A binder at this site had to reconcile two kinds of chemistry: nonpolar side chains that favor burial, and neighboring charged and polar groups that need new partners once water is displaced. The target was the GATase cobBQ-type domain of cobyric acid synthase from Saccharophagus degradans, and the binder was a nanobody.

Target sequence: HLKIRVPVWQRISNHTDFDPLRLHPQVDFAFVGPGQSLEGADLIILPGTKNTIADLNFMRSQGWDTQLAKHLRYGGKVLGICGGLQMLGTALHDPHGIESPASSVNGLGYLDFETTFTQHKTLLNLQGELHINDKPVAISGYEIHAGLSTGPAFQRPIIYCEGQPEGCRSADDQIIATYWHGLFSQPSA

Starting nanobody: QLQLVESGGGLVQAGGSMRLSCAASRNTDGMIVGWHRQAPGKQRELVAKILMWVTNYADSVKGRFTISRDNTKNTVYLQMNSLKVEDTAVYYCAASELRTPRTYWGQGTQVTVSS

The two are predicted to dock like this:
Amino acid sequence: HLKIRVPVWQRISNHTDFDPLRLHPQVDFAFVGPGQSLEGADLIILPGTKNTIADLNFMRSQGWDTQLAKHLRYGGKVLGICGGLQMLGTALHDPHGIESPASSVNGLGYLDFETTFTQHKTLLNLQGELHINDKPVAISGYEIHAGLSTGPAFQRPIIYCEGQPEGCRSADDQIIATYWHGLFSQPSA
Amino acid sequence: QLQLVESGGGLVQAGGSMRLSCAASRNTDGMIVGWHRQAPGKQRELVAKILMWVTNYADSVKGRFTISRDNTKNTVYLQMNSLKVEDTAVYYCAASELRTPRTYWGQGTQVTVSS
């Protein structure tokens, strides 16, 4: 069984997008709640959140940051989605108090980018190509977020939409991250 | 309808290497593709699985076998290194779609490891 674990944030968003994985008989899928462990996974998915800074603090309070580091050392894979992408960067800046009183916090530091929360939201249904293997695969999804992520990590994008790059991957290919939701909800071609 | 054809099996000496191929009739990147094996008198067991870039291995093969894919050829590979006599089996490729849990199987390829 492929072991997939998704930590449950207090402000988690779009968790039903994982139903194709959760219901698949060859996938050992679990949402991981407070006091439970992320250990032993093949893939950890950091899902979206309505308050990234608060849920990053929550993640750290559960020791899940340490478990994520161990998972990566043992060759495990990570997918960050939207707020989960934002957590994987080096810093999060909320100068206008969009998610909480104005603050800046260190991210998990796995991807070389910073995120600044903005007052503008993006809401789009999207079609594009996923570039994580040697041949692109057609995908669709949707994007809902408030924030701008910038940094050298985006020189290694994972999605192209009308020629425009999106997302990023780590140098060792263990981590991929995107703002797109709904990647697993697509019908098989 | 998905057709899977295994190749690359045969006879190899213990300590040797071999690469199995599973050619699919269409792209399998959105599927869970795996290798299973069945030795004489034994139950079929999982060897390795891949979904996108995420892999999983049976404990008995970790560190020796590597599953990979080449989407330009619609092919999933099993690289087998440091082969042991205990790895002797018929190896089967299997693929399963995420939304419809139907499993497609190949016909198998024999791997024989001699001392």

All structures and binding changes here were predicted by computation, not observed in experiments. Numbering ran sequentially along each chain, not by an antibody convention. Each mutant was built on and compared with the template, the best design so far.

The first mutant carried glutamate in place of Trp53, in the binding loop CDR2. The tryptophan had rested against target Leu43, Lys77, Val78 and Ile176 and hydrogen-bonded to the Asp173 backbone. Predicted affinity fell sharply, and no reliable binding arrangement emerged. A small, charged side chain probably could not replace a broad ring in these largely nonpolar surroundings.

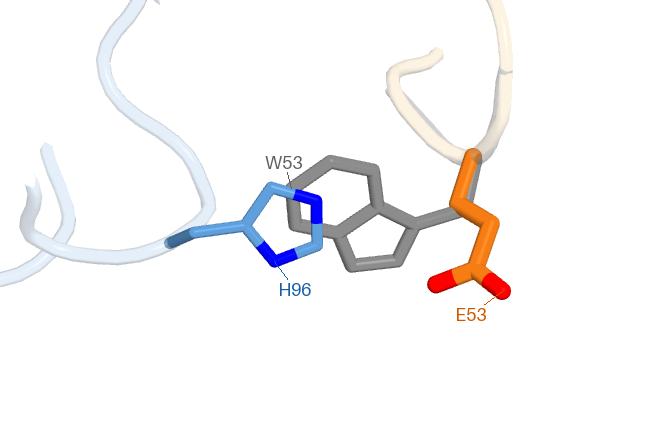
Glutamate in place of Trp53, with the old binder overlaid on the new pose, showing the old side chain in gray, the new in orange and target His96 in blue. Each close-up shows one of several predicted models, with close polar atoms joined by dashes; the discussion ignores those that don't recur across predictions.

Next came tyrosine in place of Asn27 in CDR1 and serine in place of Arg99 in CDR3. The asparagine had grazed target Val137, while the arginine had met Pro187 and hydrogen-bonded to the Ser185 backbone. Predicted binding was essentially unchanged, and the template stayed. The tyrosine lay against target Lys135 and Val137, bonding to the Lys135 backbone, but the serine found no lasting partner. Gain and loss may have canceled.

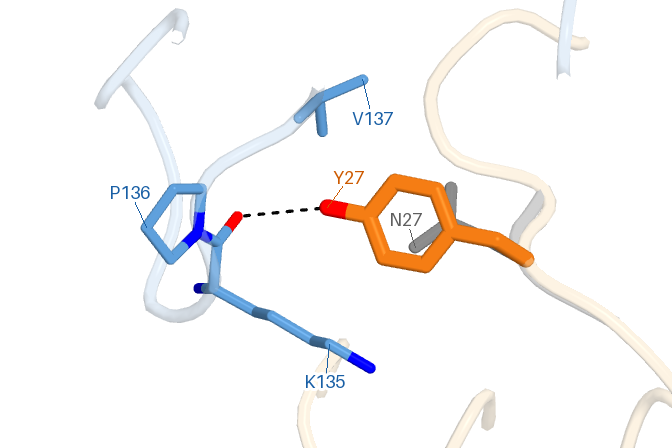
Tyrosine in place of Asn27, beside target Lys135, Pro136 and Val137.

Isoleucine in place of Met52 altered a CDR2 residue that leaned on target Ile132. The substitution was predicted to diminish binding and was dropped. Isoleucine kept that contact and added a backbone hydrogen bond to target Asn133, so its own contacts did not explain the decline.

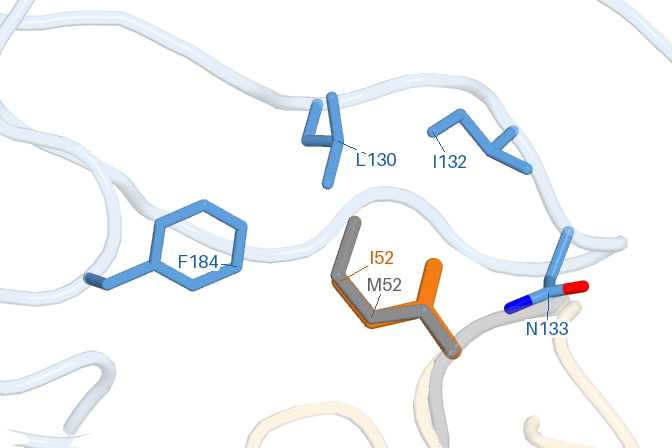
Isoleucine in place of Met52, with target Leu130, Ile132, Asn133 and Phe184.

Another mutant combined threonine in place of Met52 with aspartate in place of Trp53, changing the residues that covered target Ile132 and the patch around Leu43 and Ile176. Predicted binding was greatly reduced, and the nanobody could not be placed with confidence. The two effects were not separable, although the result echoed the earlier exchange of this ring for an acid.

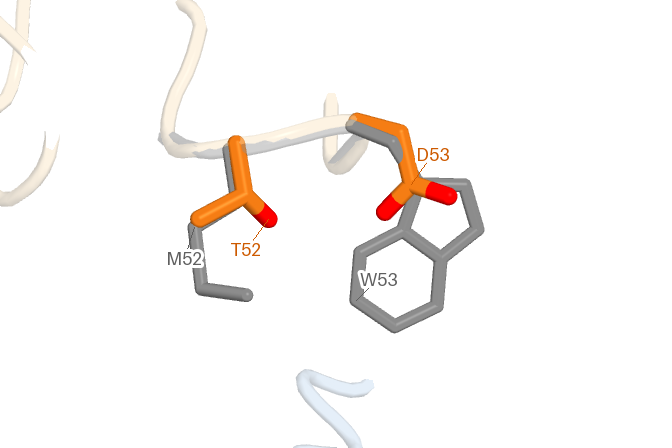
Threonine in place of Met52 and aspartate in place of Trp53, with the old binder overlaid on the new pose and no target residue within drawing range.

Threonine in place of Ser96 added a methyl group to a CDR3 residue that hydrogen-bonded to target His24. Predicted affinity fell, so serine stayed. Threonine touched target His24 and Gln26 but bonded to Gln26 instead, while binder Asp29 lost its hold on target Asn133 and Val137. The extra bulk may have shifted how the nanobody sat.

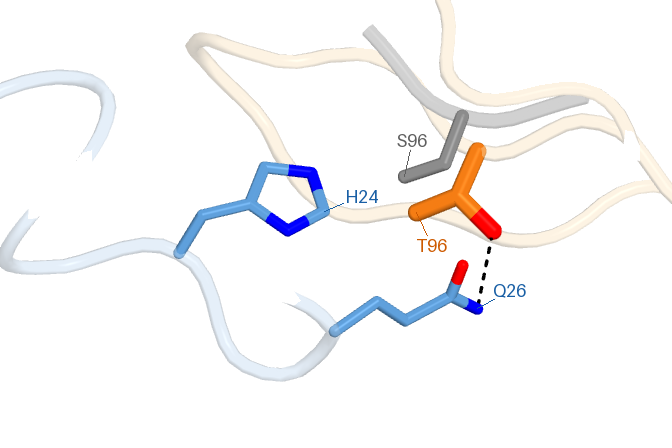
Threonine in place of Ser96, near target His24 and Gln26.

Leucine in place of Ile32 in CDR1 was paired with aspartate in place of Glu97 in CDR3. The isoleucine had contacted target Leu2 and His24, and the glutamate's backbone had bonded to His24. The pair was predicted to destabilize the complex slightly and was set aside. Leucine traded His24 for target Gln26, while aspartate kept the backbone bond and added a hydrogen bond to target Ser188. Altered packing perhaps outweighed that addition, but neither substitution was tested alone.

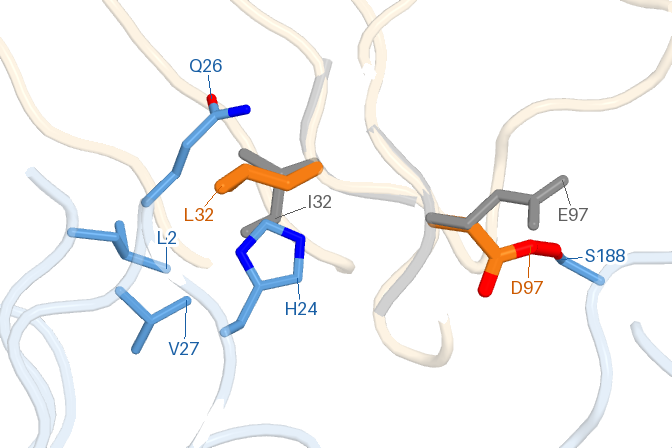
Leucine in place of Ile32 and aspartate in place of Glu97, with target Leu2, His24, Gln26 and Ser188.

The next mutant had methionine in place of Asn27 and, in CDR2, aspartate in place of Thr55. Both old residues had only brushed the target, the asparagine at Val137 and the threonine at Leu2, Asp42 and Lys77. Predicted binding was improved, and this mutant became the template. Asp55 formed a salt bridge with target Lys77, whereas Met27 made no persistent contact. Binder Met52 also gained a backbone bond to target Asn133. Charge pairing was a plausible cause, though the gain belonged to the two substitutions together.

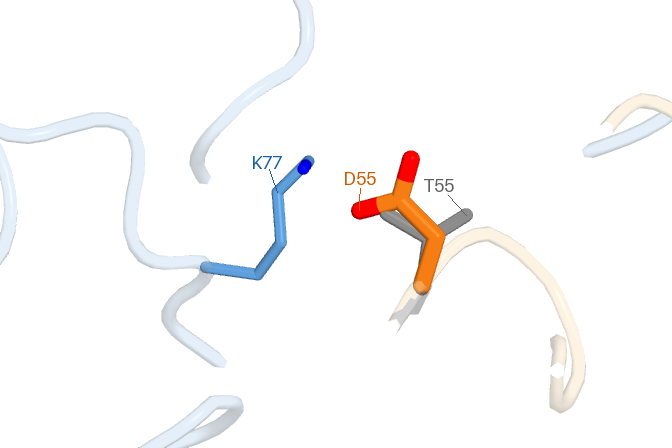
Aspartate in place of Thr55, with target Lys77.

Leucine in place of Asp29 changed a CDR1 residue that touched target Asn133 and Val137 and hydrogen-bonded to the former. Predicted binding was reduced, and aspartate was retained. Leucine reached only target Leu130, and the backbone bond from binder Met52 to Asn133 also disappeared. Nonpolar contact apparently did not repay the lost polar links.

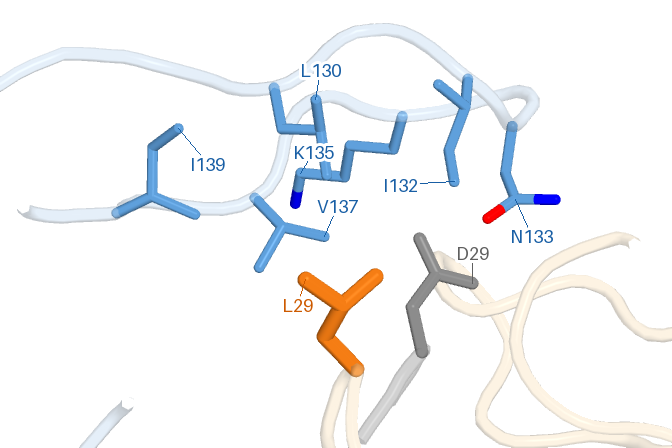
Leucine in place of Asp29, among target Leu130, Ile132, Asn133 and Val137.

Glycine in place of Pro101 removed a CDR3 ring that sat against target His24 and Pro25. Predicted affinity rose slightly, and glycine entered the template. It scarcely reached either residue, so contacts did not account for the gain. Release from proline's backbone constraint may have let the loop settle more comfortably.

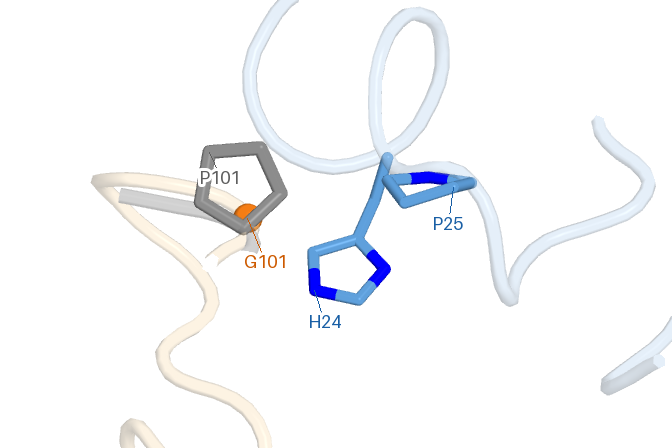
Glycine in place of Pro101, beside target His24 and Pro25.

Isoleucine in place of Met52 then returned, with serine in place of Asn56, also in CDR2. Methionine had touched target Ile132 and made a backbone bond to Asn133, while asparagine had contacted and hydrogen-bonded to target Asp42. Predicted affinity held about level, and neither substitution was kept. Both new residues preserved those interactions, with serine's hydroxyl presumably standing in for the amide. Why isoleucine had been costly earlier but this pair was not remained unclear, since the template had also changed.

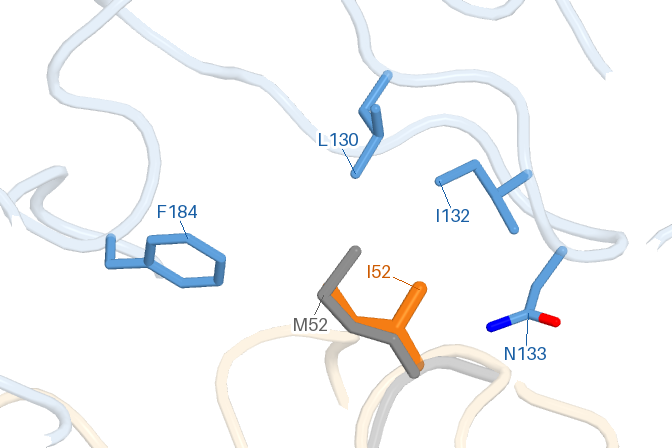
Isoleucine in place of Met52, shown with target Leu130, Ile132, Asn133 and Phe184.

Phenylalanine in place of Gly30 put a large side chain at a CDR1 position that had lacked any stable target contact. This was predicted to boost binding, and the mutant became the template. The ring settled against target Leu130, Val137, Ile139 and Gln186. Elsewhere, binder Trp53 exchanged a contact with target Ile132 for Leu79, and binder Leu98 reached target Phe184. The likely benefit was burial of a mostly hydrophobic patch that glycine could not cover.

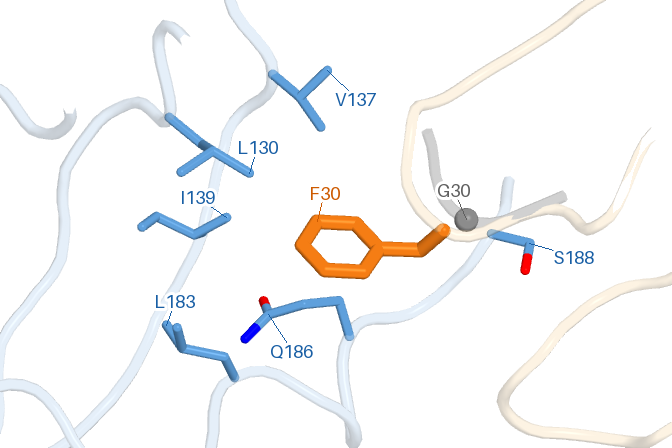
Phenylalanine in place of Gly30, with target Leu130, Val137, Ile139 and Gln186.

Histidine in place of Gly101 restored a side chain where glycine had skimmed target His24 and Pro25. Predicted binding was about the same, so glycine remained. Histidine contacted target Leu23, His24 and Pro25 and bonded to the Pro20 backbone. However, binder Leu98 lost target His24 and Phe184, and binder Thr103 lost its bond to target Gln26. CDR3 seemed to have swapped one set of interactions for another of similar worth.

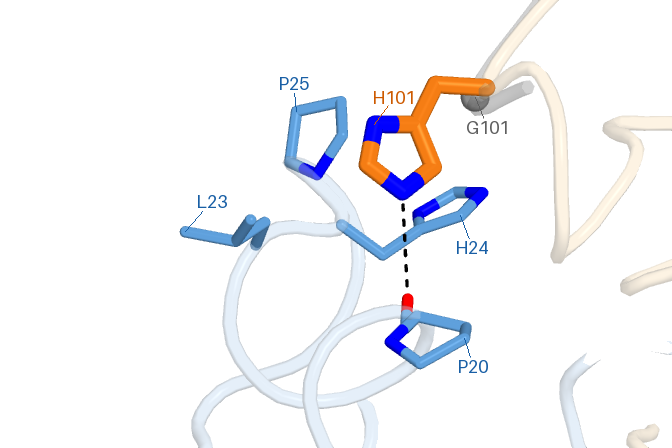
Histidine in place of Gly101, near target Pro20, Leu23, His24 and Pro25.

Histidine in place of Val54 changed a CDR2 residue nestled against target Asp42, Leu43 and Lys77. The substitution was predicted to destabilize the complex severely and was discarded. No dependable pose was found, so the reason was uncertain, but a larger, polar ring may not have fitted valine's space.

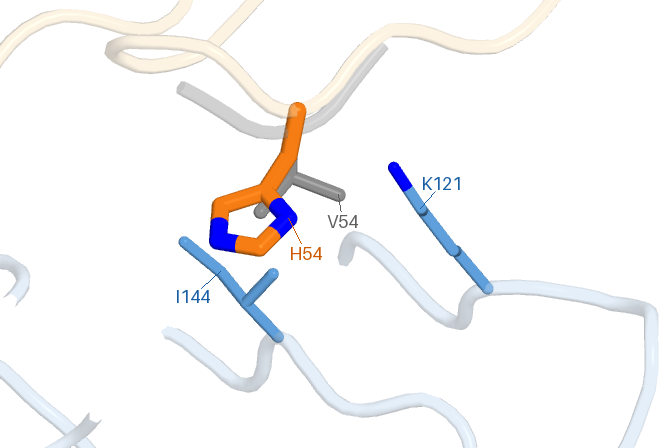
Histidine in place of Val54, with the old binder overlaid on the new pose and target Lys121 and Ile144 drawn.

Glutamine in place of Asp29 lengthened and neutralized a residue that now touched target Ile132, Asn133 and Val137 and bonded to Asn133. Predicted affinity fell. Glutamine still touched Asn133 and Val137 but bonded to the target Lys135 backbone instead, and binder Met52 again lost its link to Asn133. Both replacements of Asp29 thus broke the same bonds, suggesting that the short carboxylate helped align this target loop with the binder.

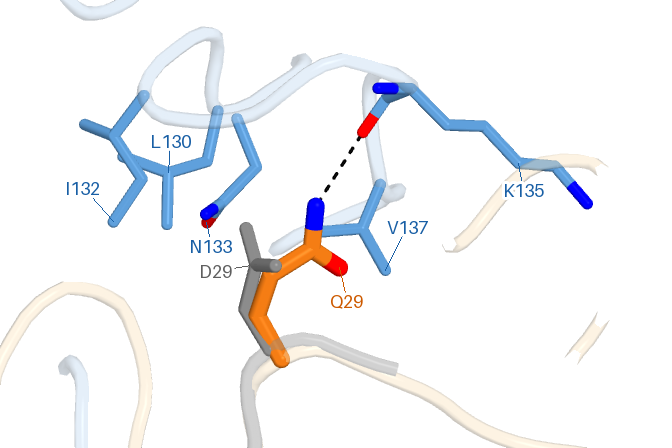
Glutamine in place of Asp29, with target Ile132, Asn133, Lys135 and Val137.

The best design overall carried methionine in place of Asn27, phenylalanine in place of Gly30, aspartate in place of Thr55 and glycine in place of Pro101. Its predicted binding was greatly improved over the start, and its interface was modelled with confidence.

Final nanobody: QLQLVESGGGLVQAGGSMRLSCAASRMTDFMIVGWHRQAPGKQRELVAKILMWVDNYADSVKGRFTISRDNTKNTVYLQMNSLKVEDTAVYYCAASELRTGRTYWGQGTQVTVSS

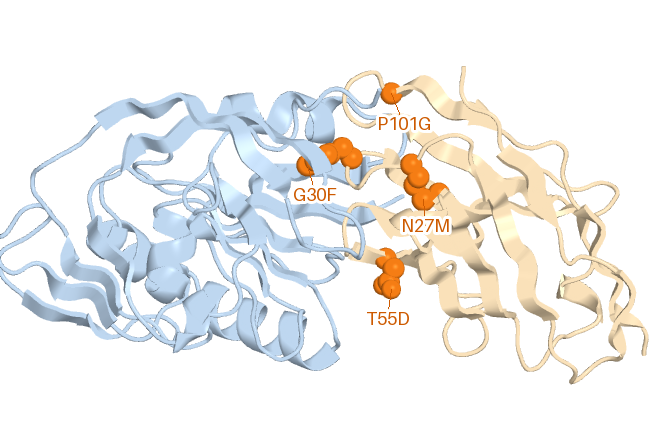
The whole final complex, with the target in pale blue, the binder in pale orange and the side chains that differ from the start as orange spheres.

The predictions favored aromatic side chains on two nonpolar patches: binder Trp53 against target Leu43, Val78, Leu79 and Ile176, and binder Phe30 against target Leu130, Val137 and Ile139. Beside the tryptophan, they favored compact Val54 and, less firmly, unbranched Met52. Short polar residues suited the hydrogen-bonding sites, with binder Asp29 at target Asn133 and binder Ser96 at target His24. An acid at binder position 55 also looked useful, although it arrived with Met27 and its salt bridge to target Lys77 was not among the final model's contacts. Binder position 101 accepted either glycine or histidine. The changes to avoid in the binder, by these predictions, were an acid at 53, histidine at 54, leucine or glutamine at 29 and threonine at 96.